Refining a minibinder against a Brevibacillus DUF1934 protein

The target is a DUF1934 domain-containing protein from Brevibacillus, and the sequence used here may be just one domain of it.

Target sequence: MQEVQVELTSRHKMYDEWQEDTHQYLGCCTQKGSDWYLTYKEQMEGAGEVNTVWKFSQQSISLLRQGAIQTKQRFQKGETDRTTYHSPHGIFSMEINVYKMKRNDENERPSVIQISYQLWLNEQYAGDHEISLQISWQ

The binding site is made of beta strands and their connecting loops, where charged and polar side chains mix with aromatic and aliphatic ones. The binder is a 91-residue miniprotein that meets this surface mainly with its first helix.

Starting binder: MKIKKSMLIIEGKEFNLNNEETTIIEVFINQAVQKGEDEFQLKYPPYTIEAKRDEGGKVKLRLISEDKEVPAKLKKYKEDNRLIFEIEAEE

Co-folded model of the target and the binder:
Amino acid sequence: MQEVQVELTSRHKMYDEWQEDTHQYLGCCTQKGSDWYLTYKEQMEGAGEVNTVWKFSQQSISLLRQGAIQTKQRFQKGETDRTTYHSPHGIFSMEINVYKMKRNDENERPSVIQISYQLWLNEQYAGDHEISLQISWQ
Amino acid sequence: MKIKKSMLIIEGKEFNLNNEETTIIEVFINQAVQKGEDEFQLKYPPYTIEAKRDEGGKVKLRLISEDKEVPAKLKKYKEDNRLIFEIEAEE
């Protein structure tokens, strides 16, 4: 298990406007077989802590969040994923359709992950979304 | 161009929104013009905002709090490169 610096940029466009957030975390990364696991803690203003686990496999990426947010998402290009998104503001059905995934490794370790997807909440279109995850190994 | 974090204002109380929360608000608002569930609730204590489609197919907003449950209206505007969603009781 190795400490890493994590920078997560998320952005979305539902109408004509992009919204973007960037967050930085101190995380832990470990390898199990051919899979890599990244864990870190998020703090949500007014809502509390979220324990976040990313799993990077050769075919897909999984995201598990527990705490103030509770959800389990699977990202796989060309696949539709359906799950439940629990938040302090409500519980929503969530559907994602991933149309672009890109992963760059450095020294055989994950370094940059980019995911582009369409999102629906409660069967309502919720825009075009992009996640950029940068992992800095020390 | 990047917009500063969005804000939800309910009866004068301000809630800063992150990207996920902004997405949720945008979906809540958009339900007024698209087919979907007949009822949708958004919780921002001490308030709950309800969007419900009436028998004529029009979406109505209600503001629910400990001491009232009344019709509500929504305003959407920009101020200082910040997208603002404002919800107030109808008079």
């Amino acid at each position: 298990m190795q400490e890493v610096q994590v920078e997560l940029t998320s952005r979305h466009k539902m109408y004509d406007e992009w919204q973007e957030d960037t967050h930085q975390y101190l995380g832990c990364c470990t390898q199990k077989g051919s899979d890599w696991y990244l864990t870190y803690k998020e703090q949500m203003e007014g809502a509390g802590e979220v324990n976040t686990v990313w799993k990077f496999s050769q075919q897909s990426i999984s995201l598990l969040r527990q705490g103030a947010i509770q959800t389990k998402q699977r990202f796989q290009k060309g696949e539709t994923d359906r799950t439940t998104y629990h938040s302090p503001h409500g519980i929503f059905s969530m559907e994602i359709n991933v149309y672009k995934m890109k992963r760059n490794d450095e020294n055989e370790r994950p370094s940059v992950i980019q995911i582009s997807y369409q999102l629906w909440l409660n069967e309502q279109y919720a825009g075009d979304h992009e996640i950029s995850l940068q992992i800095s190994w020390q | 161009m990047k917009i500063k974090k969005s804000m939800l204002i309910i009866e004068g109380k301000e809630f800063n929104l992150n990207n996920e929360e902004t997405t949720i608000i945008e979906v809540f608002i958009n339900q007024a013009v698209q087919k979907g569930e007949d009822e949708f609730q958004l919780k921002y204590p001490p308030y709950t905002i309800e969007a419900k489609r009436d028998e004529g197919g029009k979406v109505k907003l209600r503001l629910i709090s400990e001491d009232k449950e009344v019709p509500a209206k929504l305003k959407k505007y920009k101020e200082d490169n910040r997208l603002i969603f404002e919800i107030e009781a109808e008079e």

All structures and binding changes described here are predictions of a computational model, not experimental observations.

At the start, the binder's N19 and E26 hydrogen-bond to target H12, while its E20 forms a salt bridge with target R65 and a hydrogen bond with Y85. Binder I24 and V27 lie against target F92 and L121, respectively. Binder E21, K43 and Y44 gather around target H89, and binder K78 pairs with target E17. Each design adds mutations to the running best, initially this starting sequence, and is compared with it. Mutations always refer to the binder.

Design 1 makes E21->D, E26->G and N30->P in the helix, and the modelled interaction gets much weaker. E21 had hydrogen-bonded to target H89 and E26 to H12, whereas N30 only grazed the surface. The mutant cannot be placed on the target with confidence, so there are no new contacts to read. Glycine and proline both tend to destabilize helices, and aspartate has less reach than glutamate, so any of the three could contribute. All are dropped.

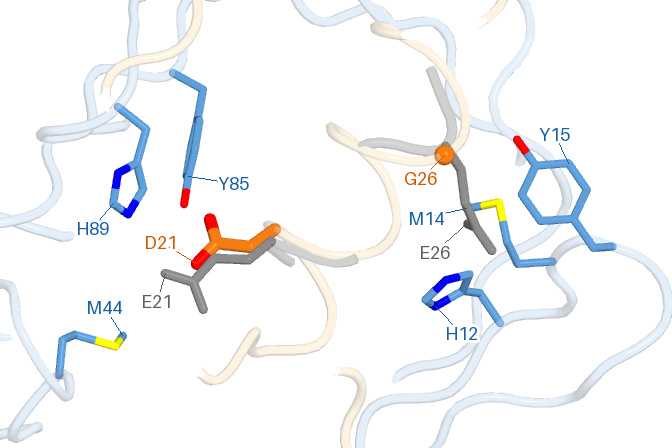
E26->G and E21->D near target H12, M14 and H89, with old side chains in gray, new ones in orange and target residues in blue. In every panel, a dashed line is a polar contact in that particular model; some don't hold up in repeat predictions, and the text doesn't count them.

Design 2 pairs Q31->K in the helix with Q34->T in the following loop, leaving predicted affinity essentially unchanged. Both glutamines had only brushed target Q124. K31 now rests against it, and T34 lightly touches target N122. This edge of the interface seems to tolerate different polar residues, and the starting sequence remains the running best.

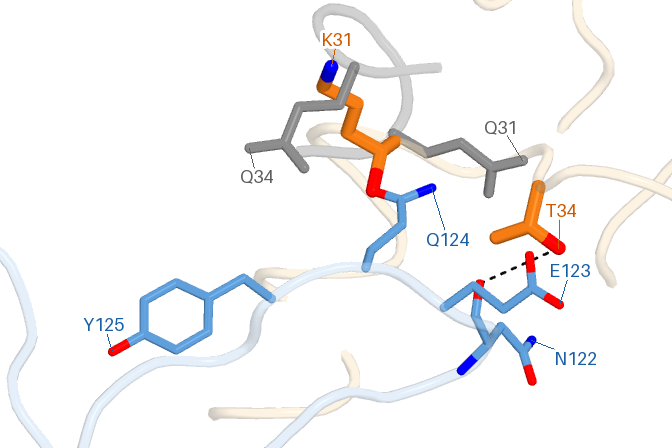
Q31->K and Q34->T beside target N122 and Q124.

Design 3, with K2->E, Y44->I and K76->Y, is expected to reduce affinity. Position 2, in the N-terminal loop, has no lasting contact either way. On strand 3, I44 still lies against target H89, and on strand 6, Y76 packs on target Y15, which the lysine hardly reached. Losing an aromatic ring beside the histidine may matter, but the contacts do not clearly explain the decline. None of these is kept.

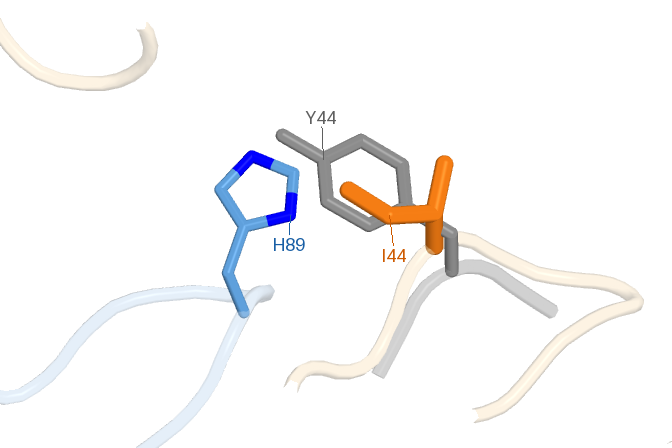
Y44->I next to target H89.

Design 4 introduces G36->P, L42->D and K78->R, and predicted binding falls sharply. Loop position 36 stays clear of the target, and R78 retains the salt bridge to target E17. On strand 3, D42 gains a hydrogen bond to target H89, which leucine scarcely touched, but neighbouring K43 loses its packing and its backbone-to-backbone hydrogen bond with that histidine. A charge in place of leucine, or a rigid proline in the loop, may disturb the local structure. The set is discarded.

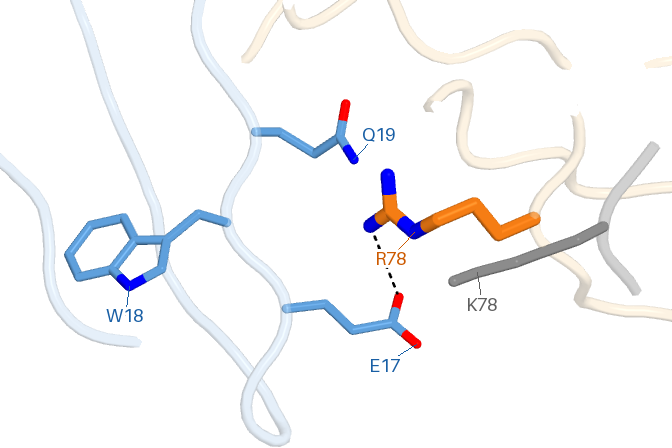
K78->R near target E17, W18 and Q19.

Design 5 combines N19->Y, F40->T and K78->Y, with little net effect on the modelled interaction. In the helix, Y19 gives up asparagine's hydrogen bond to target H12 and packs on S10 and D21. On strand 3, T40 loses phenylalanine's contacts with target F92 and N122. Y78 replaces the salt bridge to target E17 with a hydrogen bond. Either the lost contacts are dispensable or gains offset them, and the running best stands.

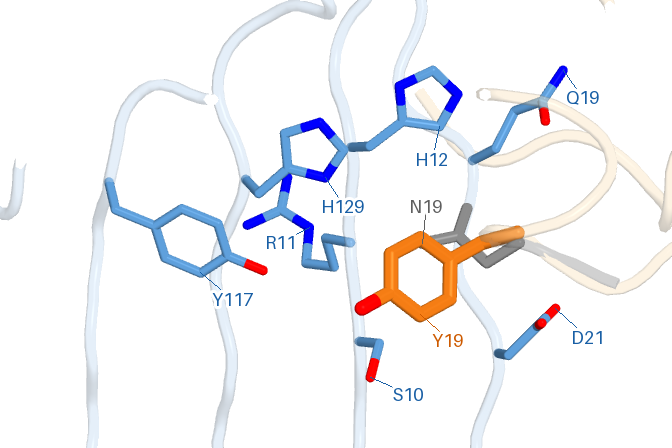
N19->Y among target S10, H12 and D21.

Design 6 carries M1->H and T22->R, and the modelled interaction gets stronger. In the helix, T22 packed on target H12, and the longer arginine reaches Q19 as well. The N-terminus, previously without steady contact, settles onto the target: H1 and I3 form backbone hydrogen bonds with W18, and K2 packs against it. This resembles a short extra strand pairing with the target's sheet, a plausible source of the gain, although the two mutations cannot be judged separately. Both enter the new running best.

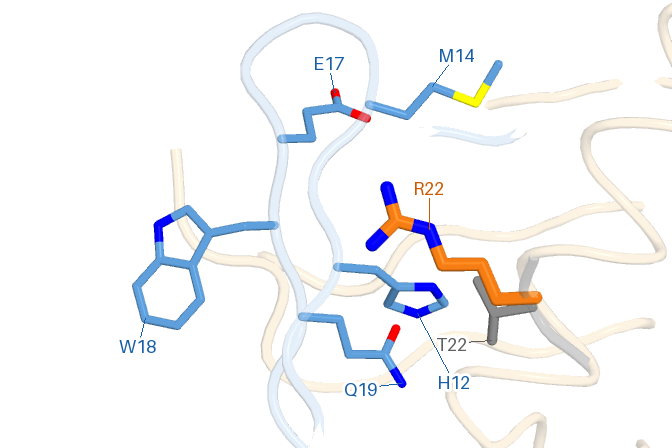
T22->R beside target H12 and Q19.

Design 7 makes I3->N and T23->I, which together are expected to reduce affinity. I3 had packed on target E17 and W18, but N3 holds no steady contact. Binder H1 and K2 also let go of W18, and binder S6 loses its hydrogen bond to target Q19. In the helix, position 23 trades target A126 and H129 for H12. The release of the N-terminus looks the likelier cause, and neither mutation is retained.

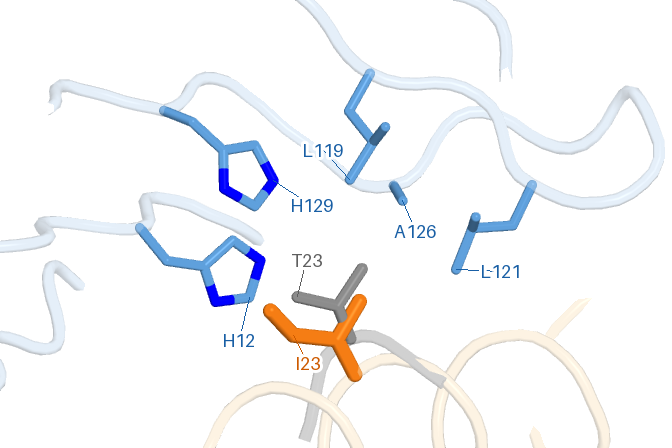
T23->I among target H12, L119, A126 and H129.

In design 8, I3->N comes with E91->N, and the modelled interaction gets weaker. The C-terminal residue 91 is away from the target in both forms. N3 merely brushes target E20, and the N-terminal contacts with W18 vanish again. This points toward position 3: isoleucine is hydrophobic and favors extended strands, whereas asparagine is polar and more at home in turns. The running best is unchanged.

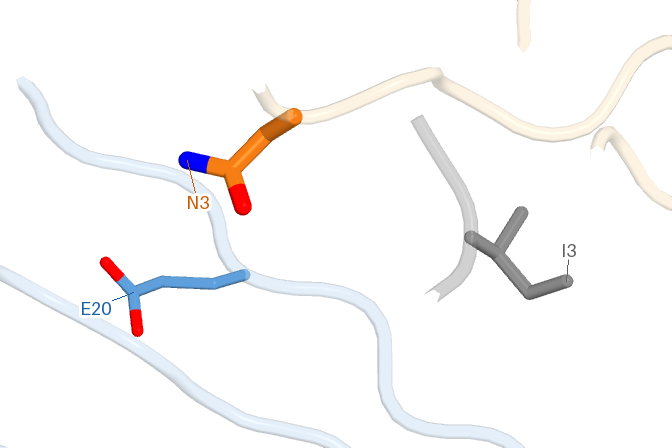
I3->N near target E20, with the old binder laid onto the new pose.

Design 9 brings together I3->N, N19->L and Y44->F, and predicted affinity stays about level. The N-terminus again leaves target W18, and F44 keeps its packing on target H89 but loses tyrosine's hydrogen bond to it. L19 exchanges the side-chain hydrogen bonds that N19 now makes to target S10 and Q19 for broad packing across S10, R11, H12, Q19 and D21. That packing may compensate for the losses, but the design is not carried forward.

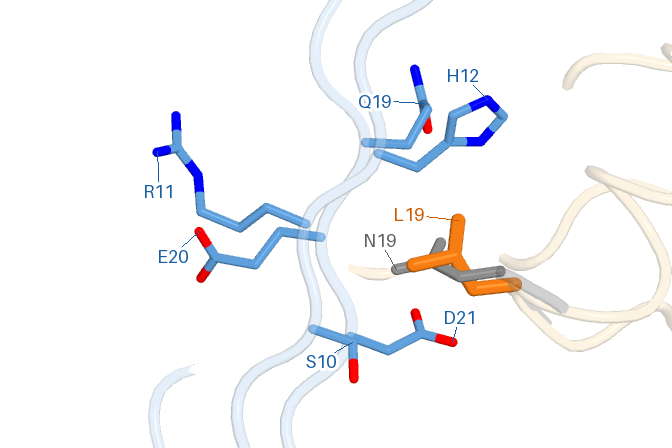
N19->L over target S10, R11, H12, Q19 and D21.

Design 10 joins N19->L with K43->S and makes no appreciable difference to the modelled interaction. Leucine covers the same target residues as in design 9. On strand 3, S43 preserves lysine's packing and backbone hydrogen bonds with target H89, as a different side chain can when the main chain does the bonding. Binder T23 slips off target A126. Design 6 remains the running best.

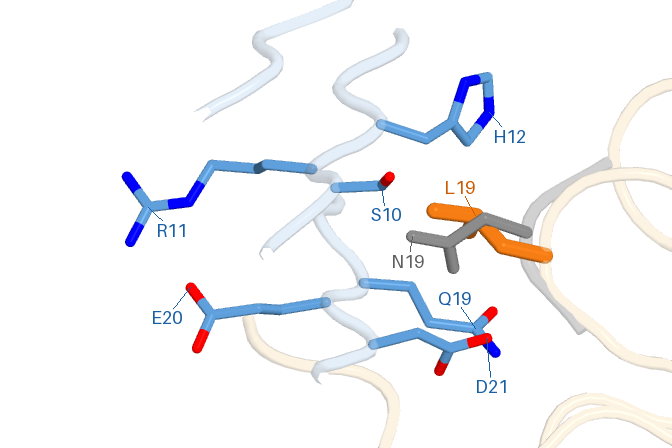
N19->L against the target strands bearing S10, H12, Q19 and D21.

Design 11, combining N19->L and N30->A, is expected to enhance affinity. L19 again replaces hydrogen bonds with packing, now extending to target E20. Farther along the helix, A30 sits against target Q124, which asparagine only skimmed. Binder E21 gains contact with target M44, though binder E20 comes near the like-charged target E42. Leucine and alanine both favor helices more than asparagine does, which may help. Since the earlier L19 designs only broke even, the credit belongs to the pair, and both join the running best.

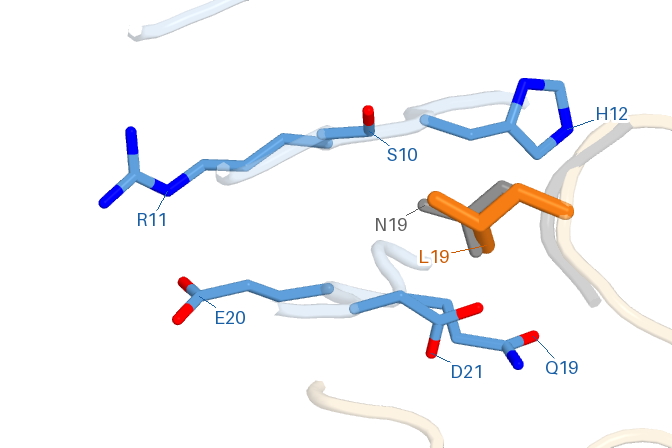
N19->L with target S10, R11, H12, Q19, E20 and D21.

Design 12 applies I3->N and T23->I to this new background, and predicted binding weakens. N3 loses isoleucine's packing on target E17 and Q19 and its backbone bond to W18, and binder H1, K2 and S6 lose contacts too. Position 23 moves from target A126 to H12. The pattern echoes design 7 and still cannot separate the two mutations, so both are left behind.

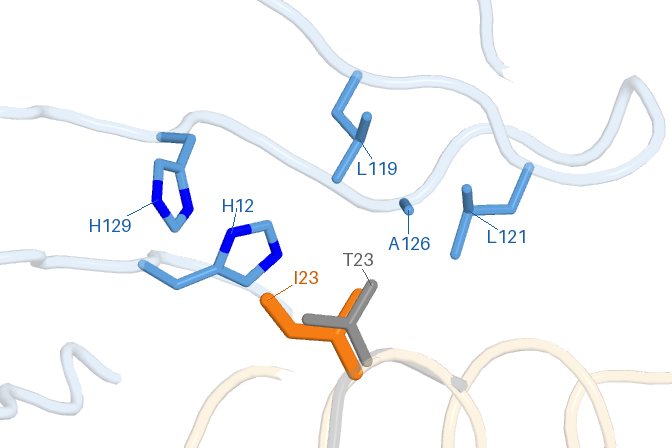
T23->I near target H12 and A126.

Design 13 makes K4->R, M7->E and T23->I, and the modelled interaction gets stronger. K4 barely reached target Q19, and neither R4 in the N-terminal loop nor E7 on strand 1 has a steady contact. Where T23 touched target A126, I23 packs on H12, L119 and H129. Replacing threonine's hydroxyl with hydrocarbon suits a leucine and two histidine rings, and may outweigh some packing lost by binder L19, E21 and R22. I23 is not tested alone, but the result suggests that I3->N was the burden in designs 7 and 12. All three mutations pass into the running best.

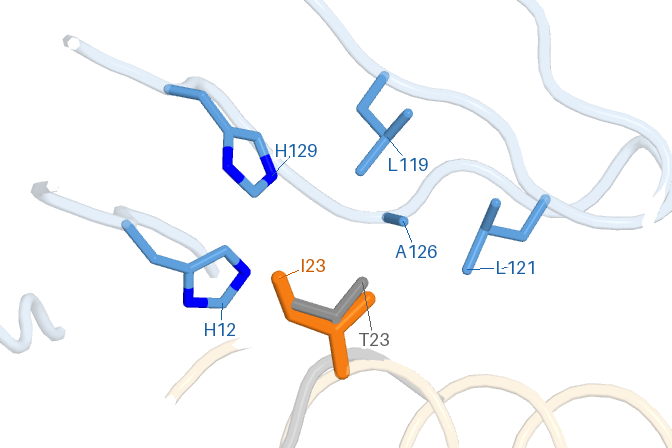
T23->I amid target H12, L119 and H129.

Design 14 has I3->N and Y44->F and is expected to reduce affinity. F44 packs on target H89 much as tyrosine did. N3 touches target W18 but loses isoleucine's backbone bond to it, while H1 loses its bonds to target D16 and W18. Binder R4 steps in with a backbone bond to W18 and a salt bridge to E17, yet this shifted arrangement apparently does not make up the loss. Neither mutation is adopted.

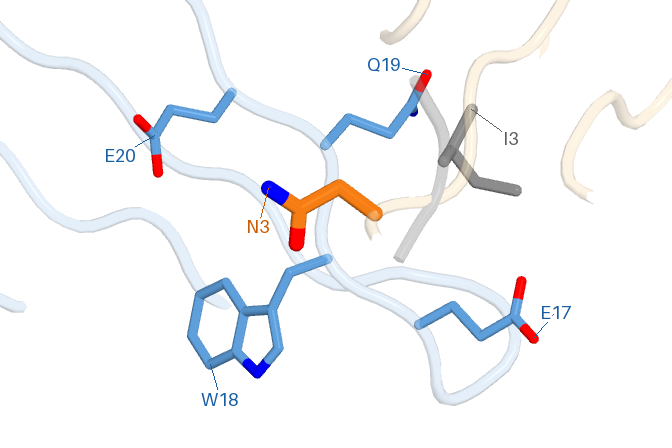
I3->N alongside target E17, W18 and Q19.

With K43->S and Y44->F, design 15 shows a large drop in predicted affinity. Both strand 3 residues keep their contacts with target H89, so the local picture does not account for it. Elsewhere, binder H1 and K2 lose their hold on target D16 and W18 even though I3 is intact. That may contribute, but the link to these mutations is unclear. The running best holds.

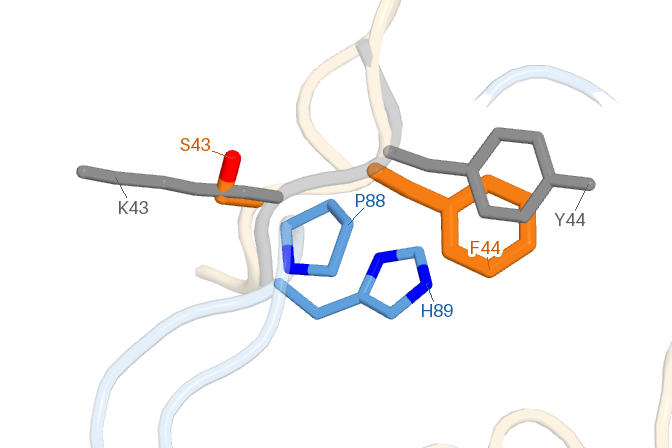
K43->S and Y44->F beside target P88 and H89.

Design 16 pairs R22->K with K43->S, and the modelled interaction becomes far weaker. In the running best, R22 forms a salt bridge with target E17 and a hydrogen bond with Q19. K22 makes neither and only grazes H12 and Q19, suggesting that arginine's reach and broad guanidinium group matter beyond its charge. S43 stays bonded to target H89, though binder I24 loses contact there. Serine was tolerated in design 10 but appears in both steep declines on this background, so it may share the blame. Both mutations are rejected.

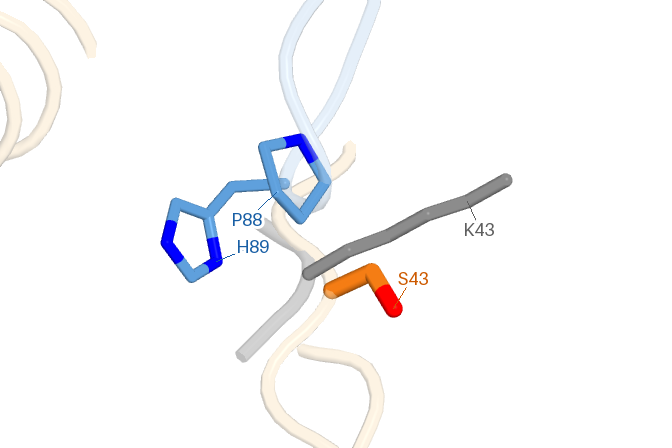
K43->S next to target P88 and H89.

The best design overall is design 13, which carries M1->H, K4->R, M7->E, N19->L, T22->R, T23->I and N30->A. It is predicted to bind far more strongly than the starting sequence, with a confidently modelled interface.

Final binder: HKIRKSELIIEGKEFNLNLEERIIIEVFIAQAVQKGEDEFQLKYPPYTIEAKRDEGGKVKLRLISEDKEVPAKLKKYKEDNRLIFEIEAEE

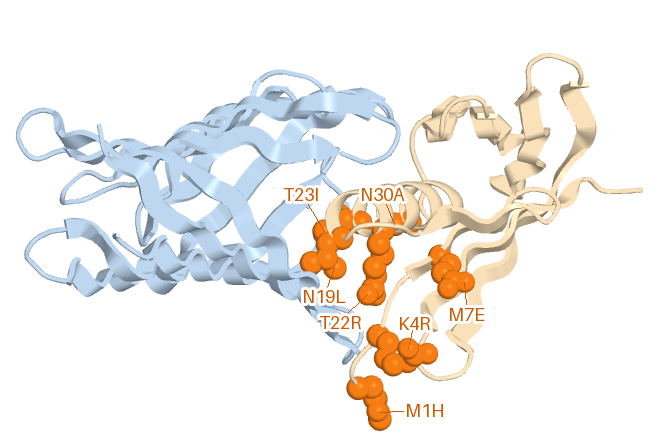
The whole final complex, with the target in pale blue, the binder in pale orange and side chains that differ from the start as orange spheres.

For this target, the predictions favor a binder whose helix presents a largely hydrophobic face: leucine at 19 over target S10 and Q19 to D21, isoleucine at 23 against H12, L119 and H129, I24 against H89 and F92, and V27 and a small alanine at 30 toward Q124. Charged residues flank that face, with arginine at 22 reaching target E17 and Q19, K78 also pairing with E17, and glutamates at 20 and 21 meeting R65 and H89, respectively. The predictions also favor an N-terminus that pairs its backbone with target D16 and W18, supported by a hydrophobic, strand-forming isoleucine at 3, and keeping K43 and Y44 beside target H89.

They argue against asparagine at 3, lysine at 22, glycine or proline in the helix, and remodelling positions 42 to 44. Because every mutation was made alongside others, these preferences are inferences, best supported where a pattern recurs, as it does at position 3.